# Shaping a nanobody against a pyridoxamine 5'-phosphate oxidase domain protein

The target is an Actinomycetota protein annotated as containing a putative pyridoxamine 5'-phosphate oxidase domain.

Target sequence: MSVRIDPTQVAGAVARRPFAYVITVSSDDGPHVRAVVAQWLGESFVARVGRRTTNNVEETGTATIVWPPLSVGERRHEYDDHTVIADCSAKCRDNGDSHELTAKPKGAVWHRPAK

Starting nanobody (VHH) sequence: QVQLQESGGGLVQAGGSLRLSCAASGRTSSLRAVGWFRQAPGKEREFVAAVNLRDGRTYYADSVKGRFTISRDNAKNTVFLQMNSLKPEDTAVYYCAGPTEYGNVRLAESYDYWGKGTQVTVSS

Modelled complex:
Amino acid sequence: MSVRIDPTQVAGAVARRPFAYVITVSSDDGPHVRAVVAQWLGESFVARVGRRTTNNVEETGTATIVWPPLSVGERRHEYDDHTVIADCSAKCRDNGDSHELTAKPKGAVWHRPAK
Amino acid sequence: QVQLQESGGGLVQAGGSLRLSCAASGRTSSLRAVGWFRQAPGKEREFVAAVNLRDGRTYYADSVKGRFTISRDNAKNTVFLQMNSLKPEDTAVYYCAGPTEYGNVRLAESYDYWGKGTQVTVSS
Repeated sequence: MSVRIDPTQVAGAVARRPFAYVITVSSDDGPHVRAVVAQWLGESFVARVGRRTTNNVEETGTATIVWPPLSVGERRHEYDDHTVIADCSAKCRDNGDSHELTAKPKGAVWHRPAK
Repeated sequence: QVQLQESGGGLVQAGGSLRLSCAASGRTSSLRAVGWFRQAPGKEREFVAAVNLRDGRTYYADSVKGRFTISRDNAKNTVFLQMNSLKPEDTAVYYCAGPTEYGNVRLAESYDYWGKGTQVTVSS
């Protein structure tokens, strides 16, 4: 079903994916999902997030990033129809009215579409 | 730069109580939380409790939940750890610490500033 991606190769795997979802969890409120543009910067993805994501990261130190498959017309290579899922260590910083997530991949997969 | 100073440690009998204080000075607006850690001789430093300075959310290690309460006095930049029902295994040097970013509050690696520690000794 899923094919493993080496964490050092995740940036390359998602280079053509225009957006992602950041998933964080807490013991109190369950999972929170936020659409982001995740930019690779050195060894981590950086994205603008909000207070709930930041609070969840303060509790867990983790985030999962999900890049949907490319649109059908944009698919050219093997795995372009797969979802990329990366489990990351995470931290956030406050920059005024918004927050910045830094998320370093620790494990990732090409996940087959449901059918 | 932020300075943190603990106080309130001492010797107490099992079942007793102590209240520790962590006073912050300097650029205290950069702190996002205050956490308490402790280290017994021959053991690793372990998380005790923390409070988020923005919204007051609190976190506790399972070993102290129900016995310890973390709180703060906003006017004085001071965080307190009320320790009730003390046990000999609570004997340790207690450190307060503060991060400038939001990360896993339970991990010492998340904290940028550390106090020098205060000794708590619980006799049987």

The site has two main parts: a target helix carrying Arg51, Thr54, Asn55, Glu58, Glu59 and Thr60, and a strand running through Lys91, Cys92, Arg93 and Asp94. The nanobody's CDR2 loop lies mostly against the helix, while CDR3 spans both. Residues are numbered sequentially along each chain, without an antibody numbering scheme.

Every structure and outcome here is a computed prediction, untested by experiment. Each design is made from the best one so far, the incumbent.

## CDR3 and the CDR1 edge

The first design combines Gly103Pro and Asn104Ser in CDR3. Gly103 grazes both helix and strand, while Asn104 hydrogen-bonds to the backbone of target Thr60 and rests against Thr60 and Gly61. Compared with the incumbent, the pair is predicted to reduce affinity sharply. No reliable binding pose emerges. Proline may distort the loop, or serine may fall short of the target, but the effects cannot be separated.

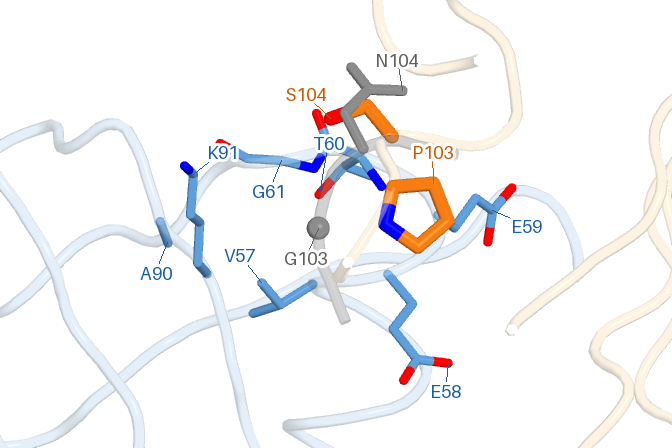
Gly103Pro and Asn104Ser near target Glu58, Thr60 and Lys91, with old side chains gray, new ones orange and target residues blue. Each close-up shows one of several predicted models, with close polar atoms joined by dashes; the description keeps to bonds found in a majority of the models.

Arg32Tyr changes a CDR1 arginine that only brushes target Asp94. Once it is in the sequence, predicted affinity is much lower, and the nanobody cannot be placed with confidence. Attraction between opposite charges may matter more here than the light contact suggests.

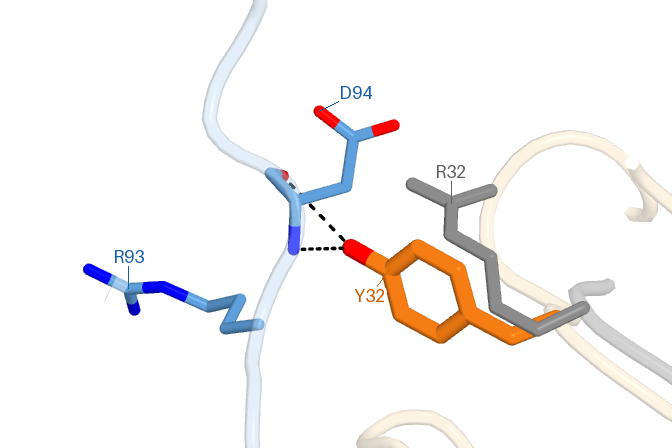
Arg32Tyr beside target Arg93 and Asp94.

## Around target Asn55 and Asp94

Arg57Phe replaces a CDR2 arginine that leans on target Asn55. The edit appears highly detrimental to predicted binding, leaving no dependable pose. A rigid, nonpolar ring is probably a poor substitute for a flexible positive side chain on this polar surface.

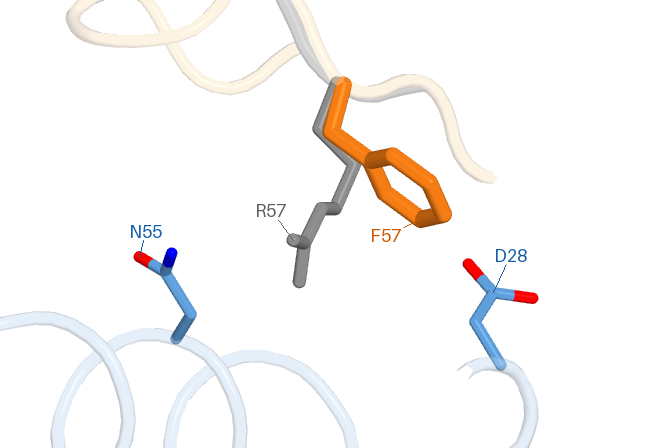
Arg57Phe, overlaid on the incumbent's pose, with target Asp28 and Asn55.

The next design pairs Arg32Tyr with Gly103Ile. Both original residues touch lightly, Arg32 at target Asp94 and Gly103 at target Val57, Glu58, Ala90 and Lys91. When the edits are introduced, the modelled complex is far weaker and its geometry uncertain. Arg32Tyr does this alone, so we learn only that isoleucine fails to rescue it.

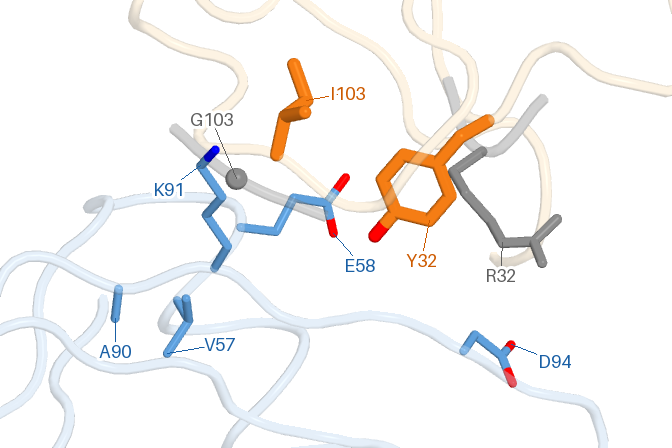
Arg32Tyr and Gly103Ile with target Val57, Glu58, Lys91 and Asp94.

Asp55His alters a CDR2 aspartate that skims target Asn55. Relative to the incumbent, it is predicted to reduce affinity greatly. No convincing pose remains, and the aspartate's faint contact does not explain why.

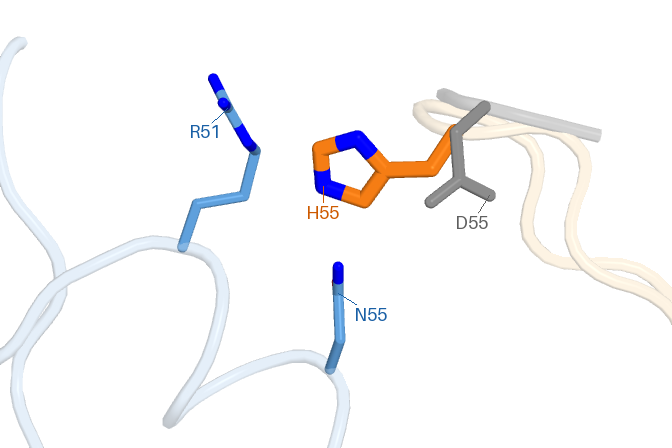
Asp55His near target Arg51 and Asn55.

## The helix glutamates

Tyr59Thr shortens a CDR2 residue that hydrogen-bonds to target Glu58 and lies against both Glu58 and Glu59. With threonine in the sequence, expected affinity is far lower, and the binding mode is unresolved. Threonine keeps a hydroxyl but probably lacks the ring's reach and packing surface.

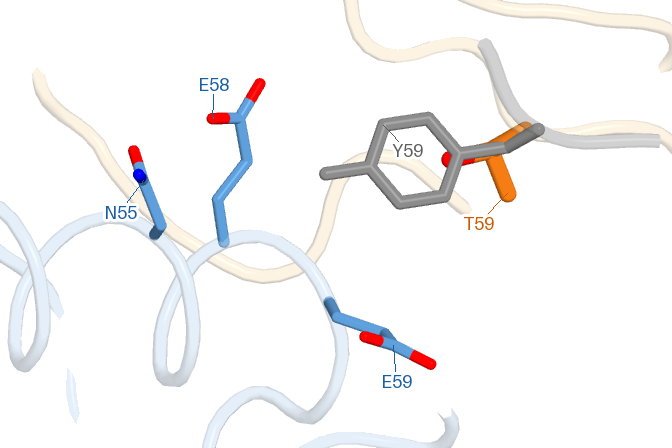
Tyr59Thr with target Asn55, Glu58 and Glu59.

Asn52Leu and Tyr59Arg together change both CDR2 side chains that hydrogen-bond to target Glu58. The combination appears very detrimental to modelled binding, with no trustworthy pose. Leucine's side chain cannot hydrogen-bond and arginine lacks the aromatic ring, so either edit could be responsible.

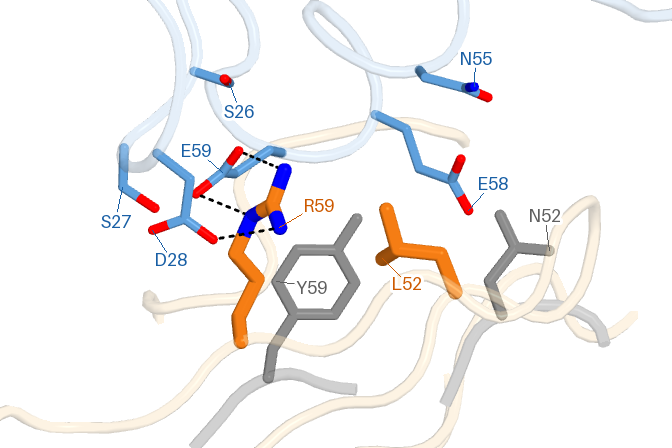
Asn52Leu and Tyr59Arg near target Asp28, Asn55, Glu58 and Glu59.

Asn52Ser with Asn104Ala trims the asparagines that bond to target Glu58 and the Thr60 backbone, respectively. When both are introduced, the predicted complex is much weaker and has no well-defined arrangement. Lost contact at either position could contribute. The starting sequence is still the incumbent.

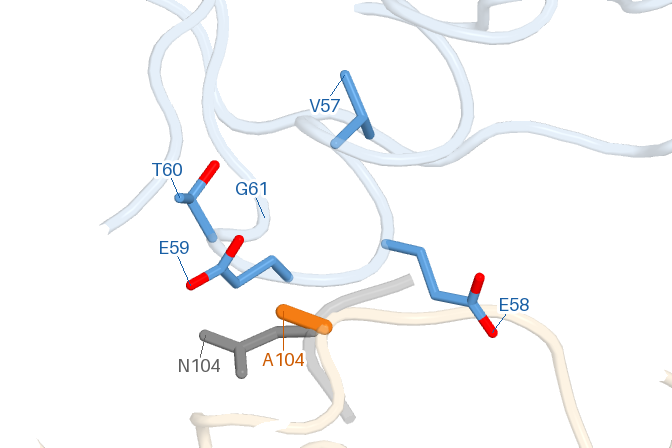
Asn104Ala beside target residues Val57 through Gly61.

## The end of the helix and the strand

Asn104Tyr puts an aromatic ring in place of the CDR3 amide that meets target Thr60 and Gly61. Compared with the incumbent, it is predicted to enhance affinity, and it is carried forward. The hydrogen bond to Thr60 disappears, but Tyr104 spreads across target Glu59, Thr60 and Gly61, and binder Tyr102 gains contact with target His99. Broader coverage of the helix end seems to outweigh the lost bond.

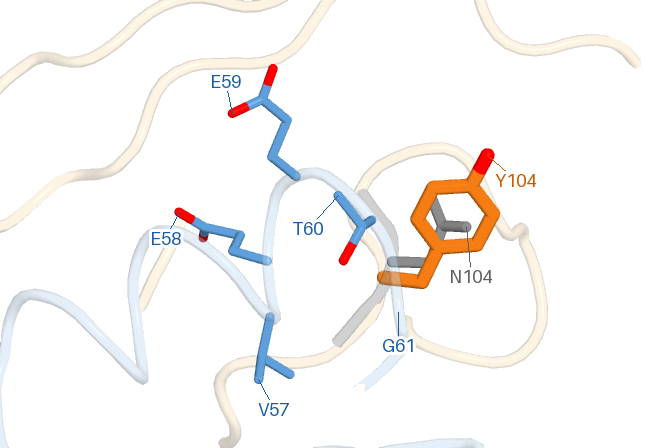
Asn104Tyr with target Glu59, Thr60 and Gly61.

Glu101Pro changes a CDR3 glutamate that forms a salt bridge with target Lys91 and rests on Arg93. Once proline is present, computed affinity is far lower, with no credible pose. Proline removes the charge and restricts the backbone, which might also disturb the neighbouring backbone hydrogen bond between binder Tyr102 and target Cys92.

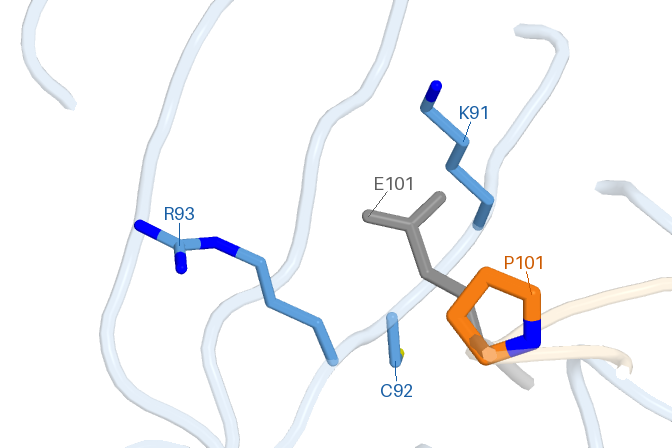
Glu101Pro, overlaid on the incumbent's pose, with target Lys91, Cys92 and Arg93.

## The loops surrounding target Glu58

Asn52Ser now comes alone, shortening a residue that presses against target Glu58 and hydrogen-bonds to it. The edit appears beneficial to predicted binding and joins Tyr104 in the incumbent. Ser52 only grazes Glu58, and binder Tyr59 also loses its bond to that glutamate. Meanwhile, binder Arg54 gives up a hydrogen bond to target His99, gaining one to Asn55 and a salt bridge with Glu58. The smaller side chain may help by letting its neighbours rearrange.

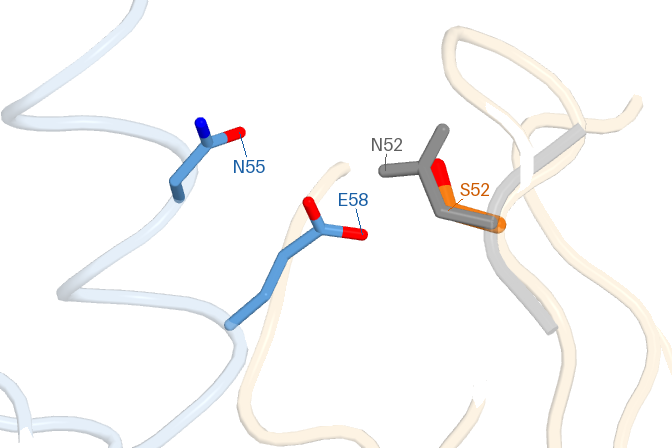
Asn52Ser beside target Asn55 and Glu58.

Tyr59Arg is next combined with Val105Ser. Tyr59 sits against target Glu59, while Val105 in CDR3 contacts target Glu58 and shares a backbone hydrogen bond with it. When these edits are introduced, the modelled complex is much weaker, and its pose is uncertain. Serine could in principle keep the backbone bond, so lost side-chain packing at either position is a plausible cause.

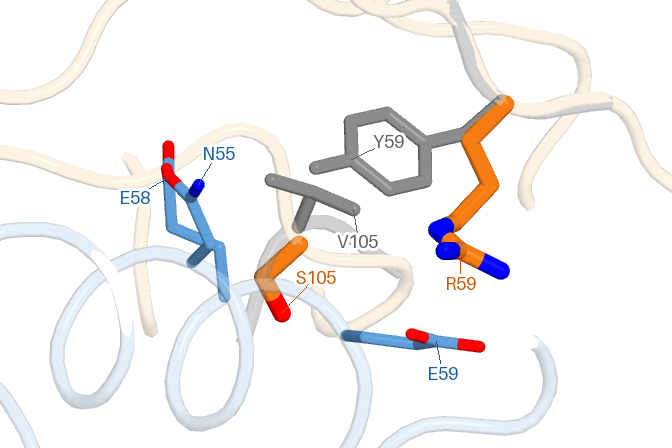
Tyr59Arg and Val105Ser, overlaid on the incumbent's pose, with target Asn55, Glu58 and Glu59.

Tyr104Gln exchanges the ring covering target Glu59, Thr60 and Gly61 for a flexible amide. Against the incumbent, it is predicted to reduce affinity substantially. Gln104 finds no consistent partner, and binder Val105 loses its packing against target Glu58. Glutamine seems to offer neither tyrosine's flat surface nor the bonding geometry of the shorter asparagine.

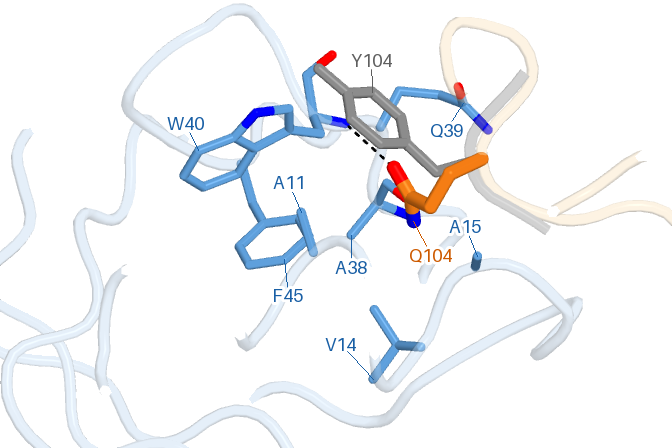
Tyr104Gln, with the incumbent overlaid on the variant's pose, near target Ala11, Val14, Gln39, Trp40 and Phe45.

Arg32Phe and Gly103Glu change an arginine that now forms a salt bridge with target Asp94 and a glycine that skims target Val57, Glu58 and Lys91. With both in the sequence, predicted affinity is far lower and no clear pose emerges. Removing the salt bridge could be costly, as could placing an acid near Glu58.

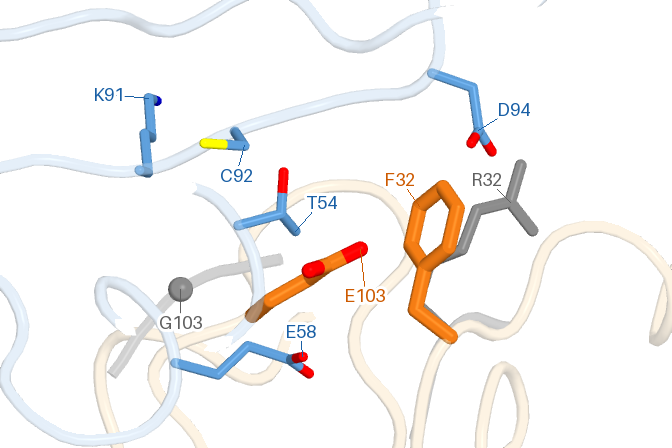
Arg32Phe and Gly103Glu, overlaid on the incumbent's pose, with target Glu58, Lys91 and Asp94.

Ser52Tyr places a large ring where serine lightly touches target Glu58. It appears strongly detrimental to computed binding, and the nanobody has no reliable placement. Since serine and asparagine are both accommodated here, crowding is a likely explanation.

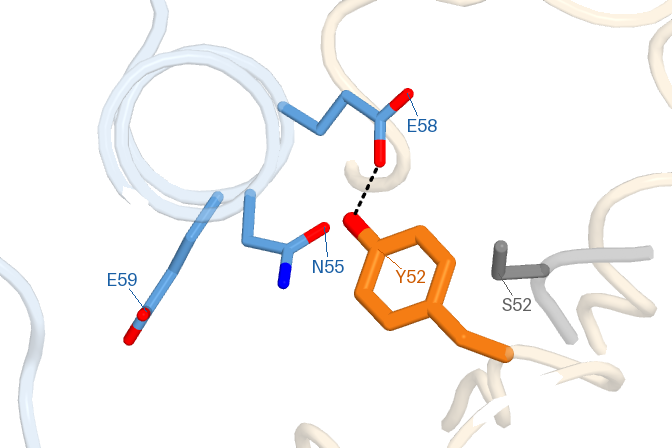
Ser52Tyr near target Asn55, Glu58 and Glu59.

Ser52Asn with Tyr59Arg restores the original residue beside target Glu58 and replaces the ring lying on target Glu59. When the pair is introduced, the predicted complex is far weaker, without a dependable pose. This sequence differs from the earlier Asn104Tyr incumbent only by Tyr59Arg, which points to the arginine. Opposite charge alone apparently cannot replace the ring's fit against Glu59.

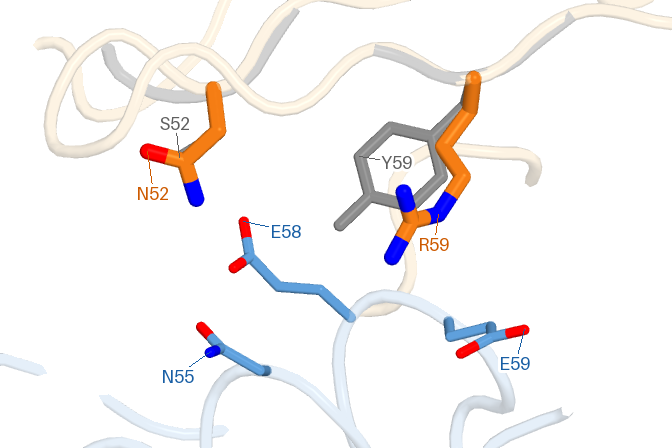
Ser52Asn and Tyr59Arg, overlaid on the incumbent's pose, with target Asn55, Glu58 and Glu59.

## Along the helix face

Asp55Phe and Gly103Ala alter two lightly engaged residues: Asp55 near target Asn55, and Gly103 near target Val57, Glu58 and Lys91. Compared with the incumbent, the pair is predicted to enhance affinity greatly, and both edits are kept.

Phe55 lies across target Arg51, Thr54, Asn55 and Glu58, while Ala103 keeps glycine's faint contacts. Binder Ser52 gains a hydrogen bond to target Glu58. Binder Arg54 trades its bonds with Asn55 and Glu58 for a salt bridge with target Asp94, and binder Arg57 leaves Asn55 to hydrogen-bond with target Ser27.

Polar side chains have carbon-rich stems that a nonpolar ring can cover, which may explain why phenylalanine suits a position where the more polar histidine fares badly. Still, neither edit is tested alone, so the gain belongs to the pair.

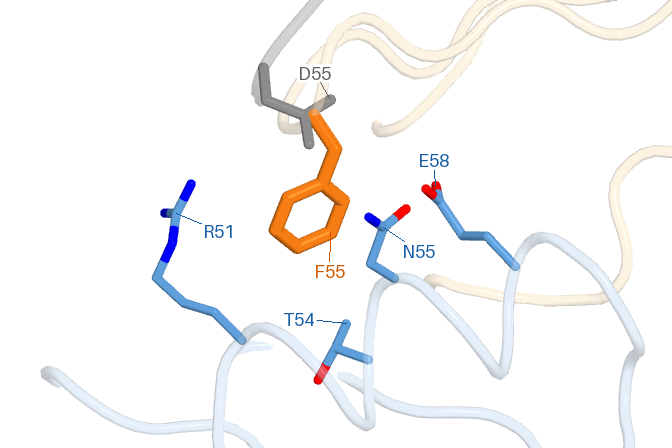
Asp55Phe with target Arg51, Thr54, Asn55 and Glu58.

Ala33Arg lengthens a CDR1 residue that just reaches target Glu58. Once it is in the sequence, expected affinity is much lower. Arg33 does lie against Glu58 and form a salt bridge, but binder Ser52 loses its hydrogen bond to that glutamate, and Phe55 and Tyr102 lose their packing against it. The new charge pair seems to displace more than it supplies.

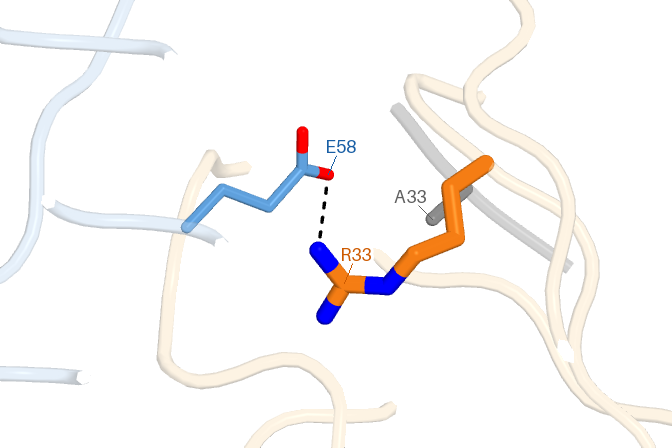
Ala33Arg beside target Glu58.

Ser52Gly removes the side chain now hydrogen-bonded to target Glu58. The edit appears severely detrimental to predicted binding, and no convincing pose is found. Losing the hydroxyl probably matters, and glycine may also loosen CDR2.

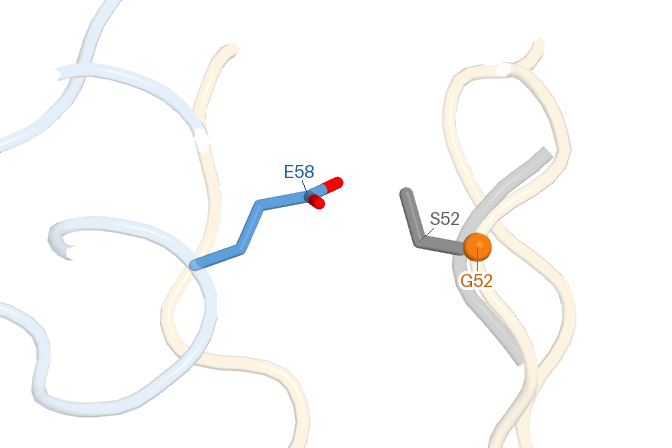
Ser52Gly, overlaid on the incumbent's pose, with target Glu58.

## The whole interface

The best design carries Asn52Ser, Asp55Phe, Gly103Ala and Asn104Tyr. It is predicted to bind far better than the starting nanobody, and its interface is modelled with confidence.

Final sequence: QVQLQESGGGLVQAGGSLRLSCAASGRTSSLRAVGWFRQAPGKEREFVAAVSLRFGRTYYADSVKGRFTISRDNAKNTVFLQMNSLKPEDTAVYYCAGPTEYAYVRLAESYDYWGKGTQVTVSS

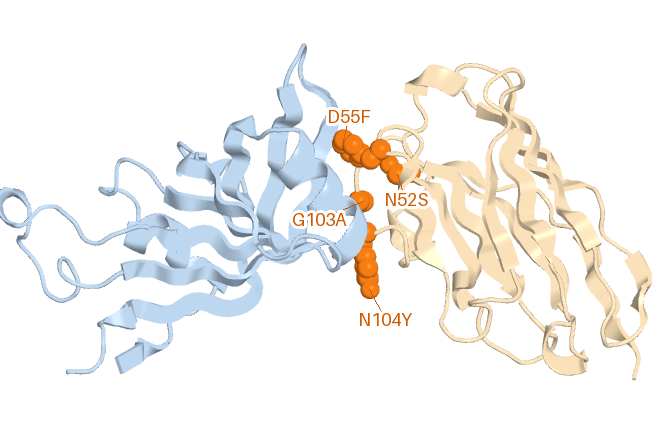
The final complex, with the target pale blue, the binder pale orange and side chains that differ from the start as orange spheres.

The predictions favor a binder that covers the target helix with aromatic rings: Phe55 along its face, Tyr59 on Glu59 and Tyr104 over its end. Binder Tyr102 links helix and strand, and the backbones of Tyr102 and Val105 hydrogen-bond to target Cys92 and Glu58, respectively. Close to Glu58, they favor small residues, with a hydrogen-bonding serine at binder position 52 and alanines at 33 and 103.

Around this centre, they favor complementary charges. Binder Arg32 and Arg54 pair with target Asp94, Arg57 with target Asp28 and Glu59, and Glu101 with target Lys91.

The predictions argue against aromatic replacements for binder Arg32 or Arg57, proline at 101, histidine at 55, and giving up the rings at 59 or 104. They also disfavor both a bulky ring and a missing side chain at 52. Even a new salt bridge to target Glu58 looks like a poor trade when it displaces the residues already gathered there.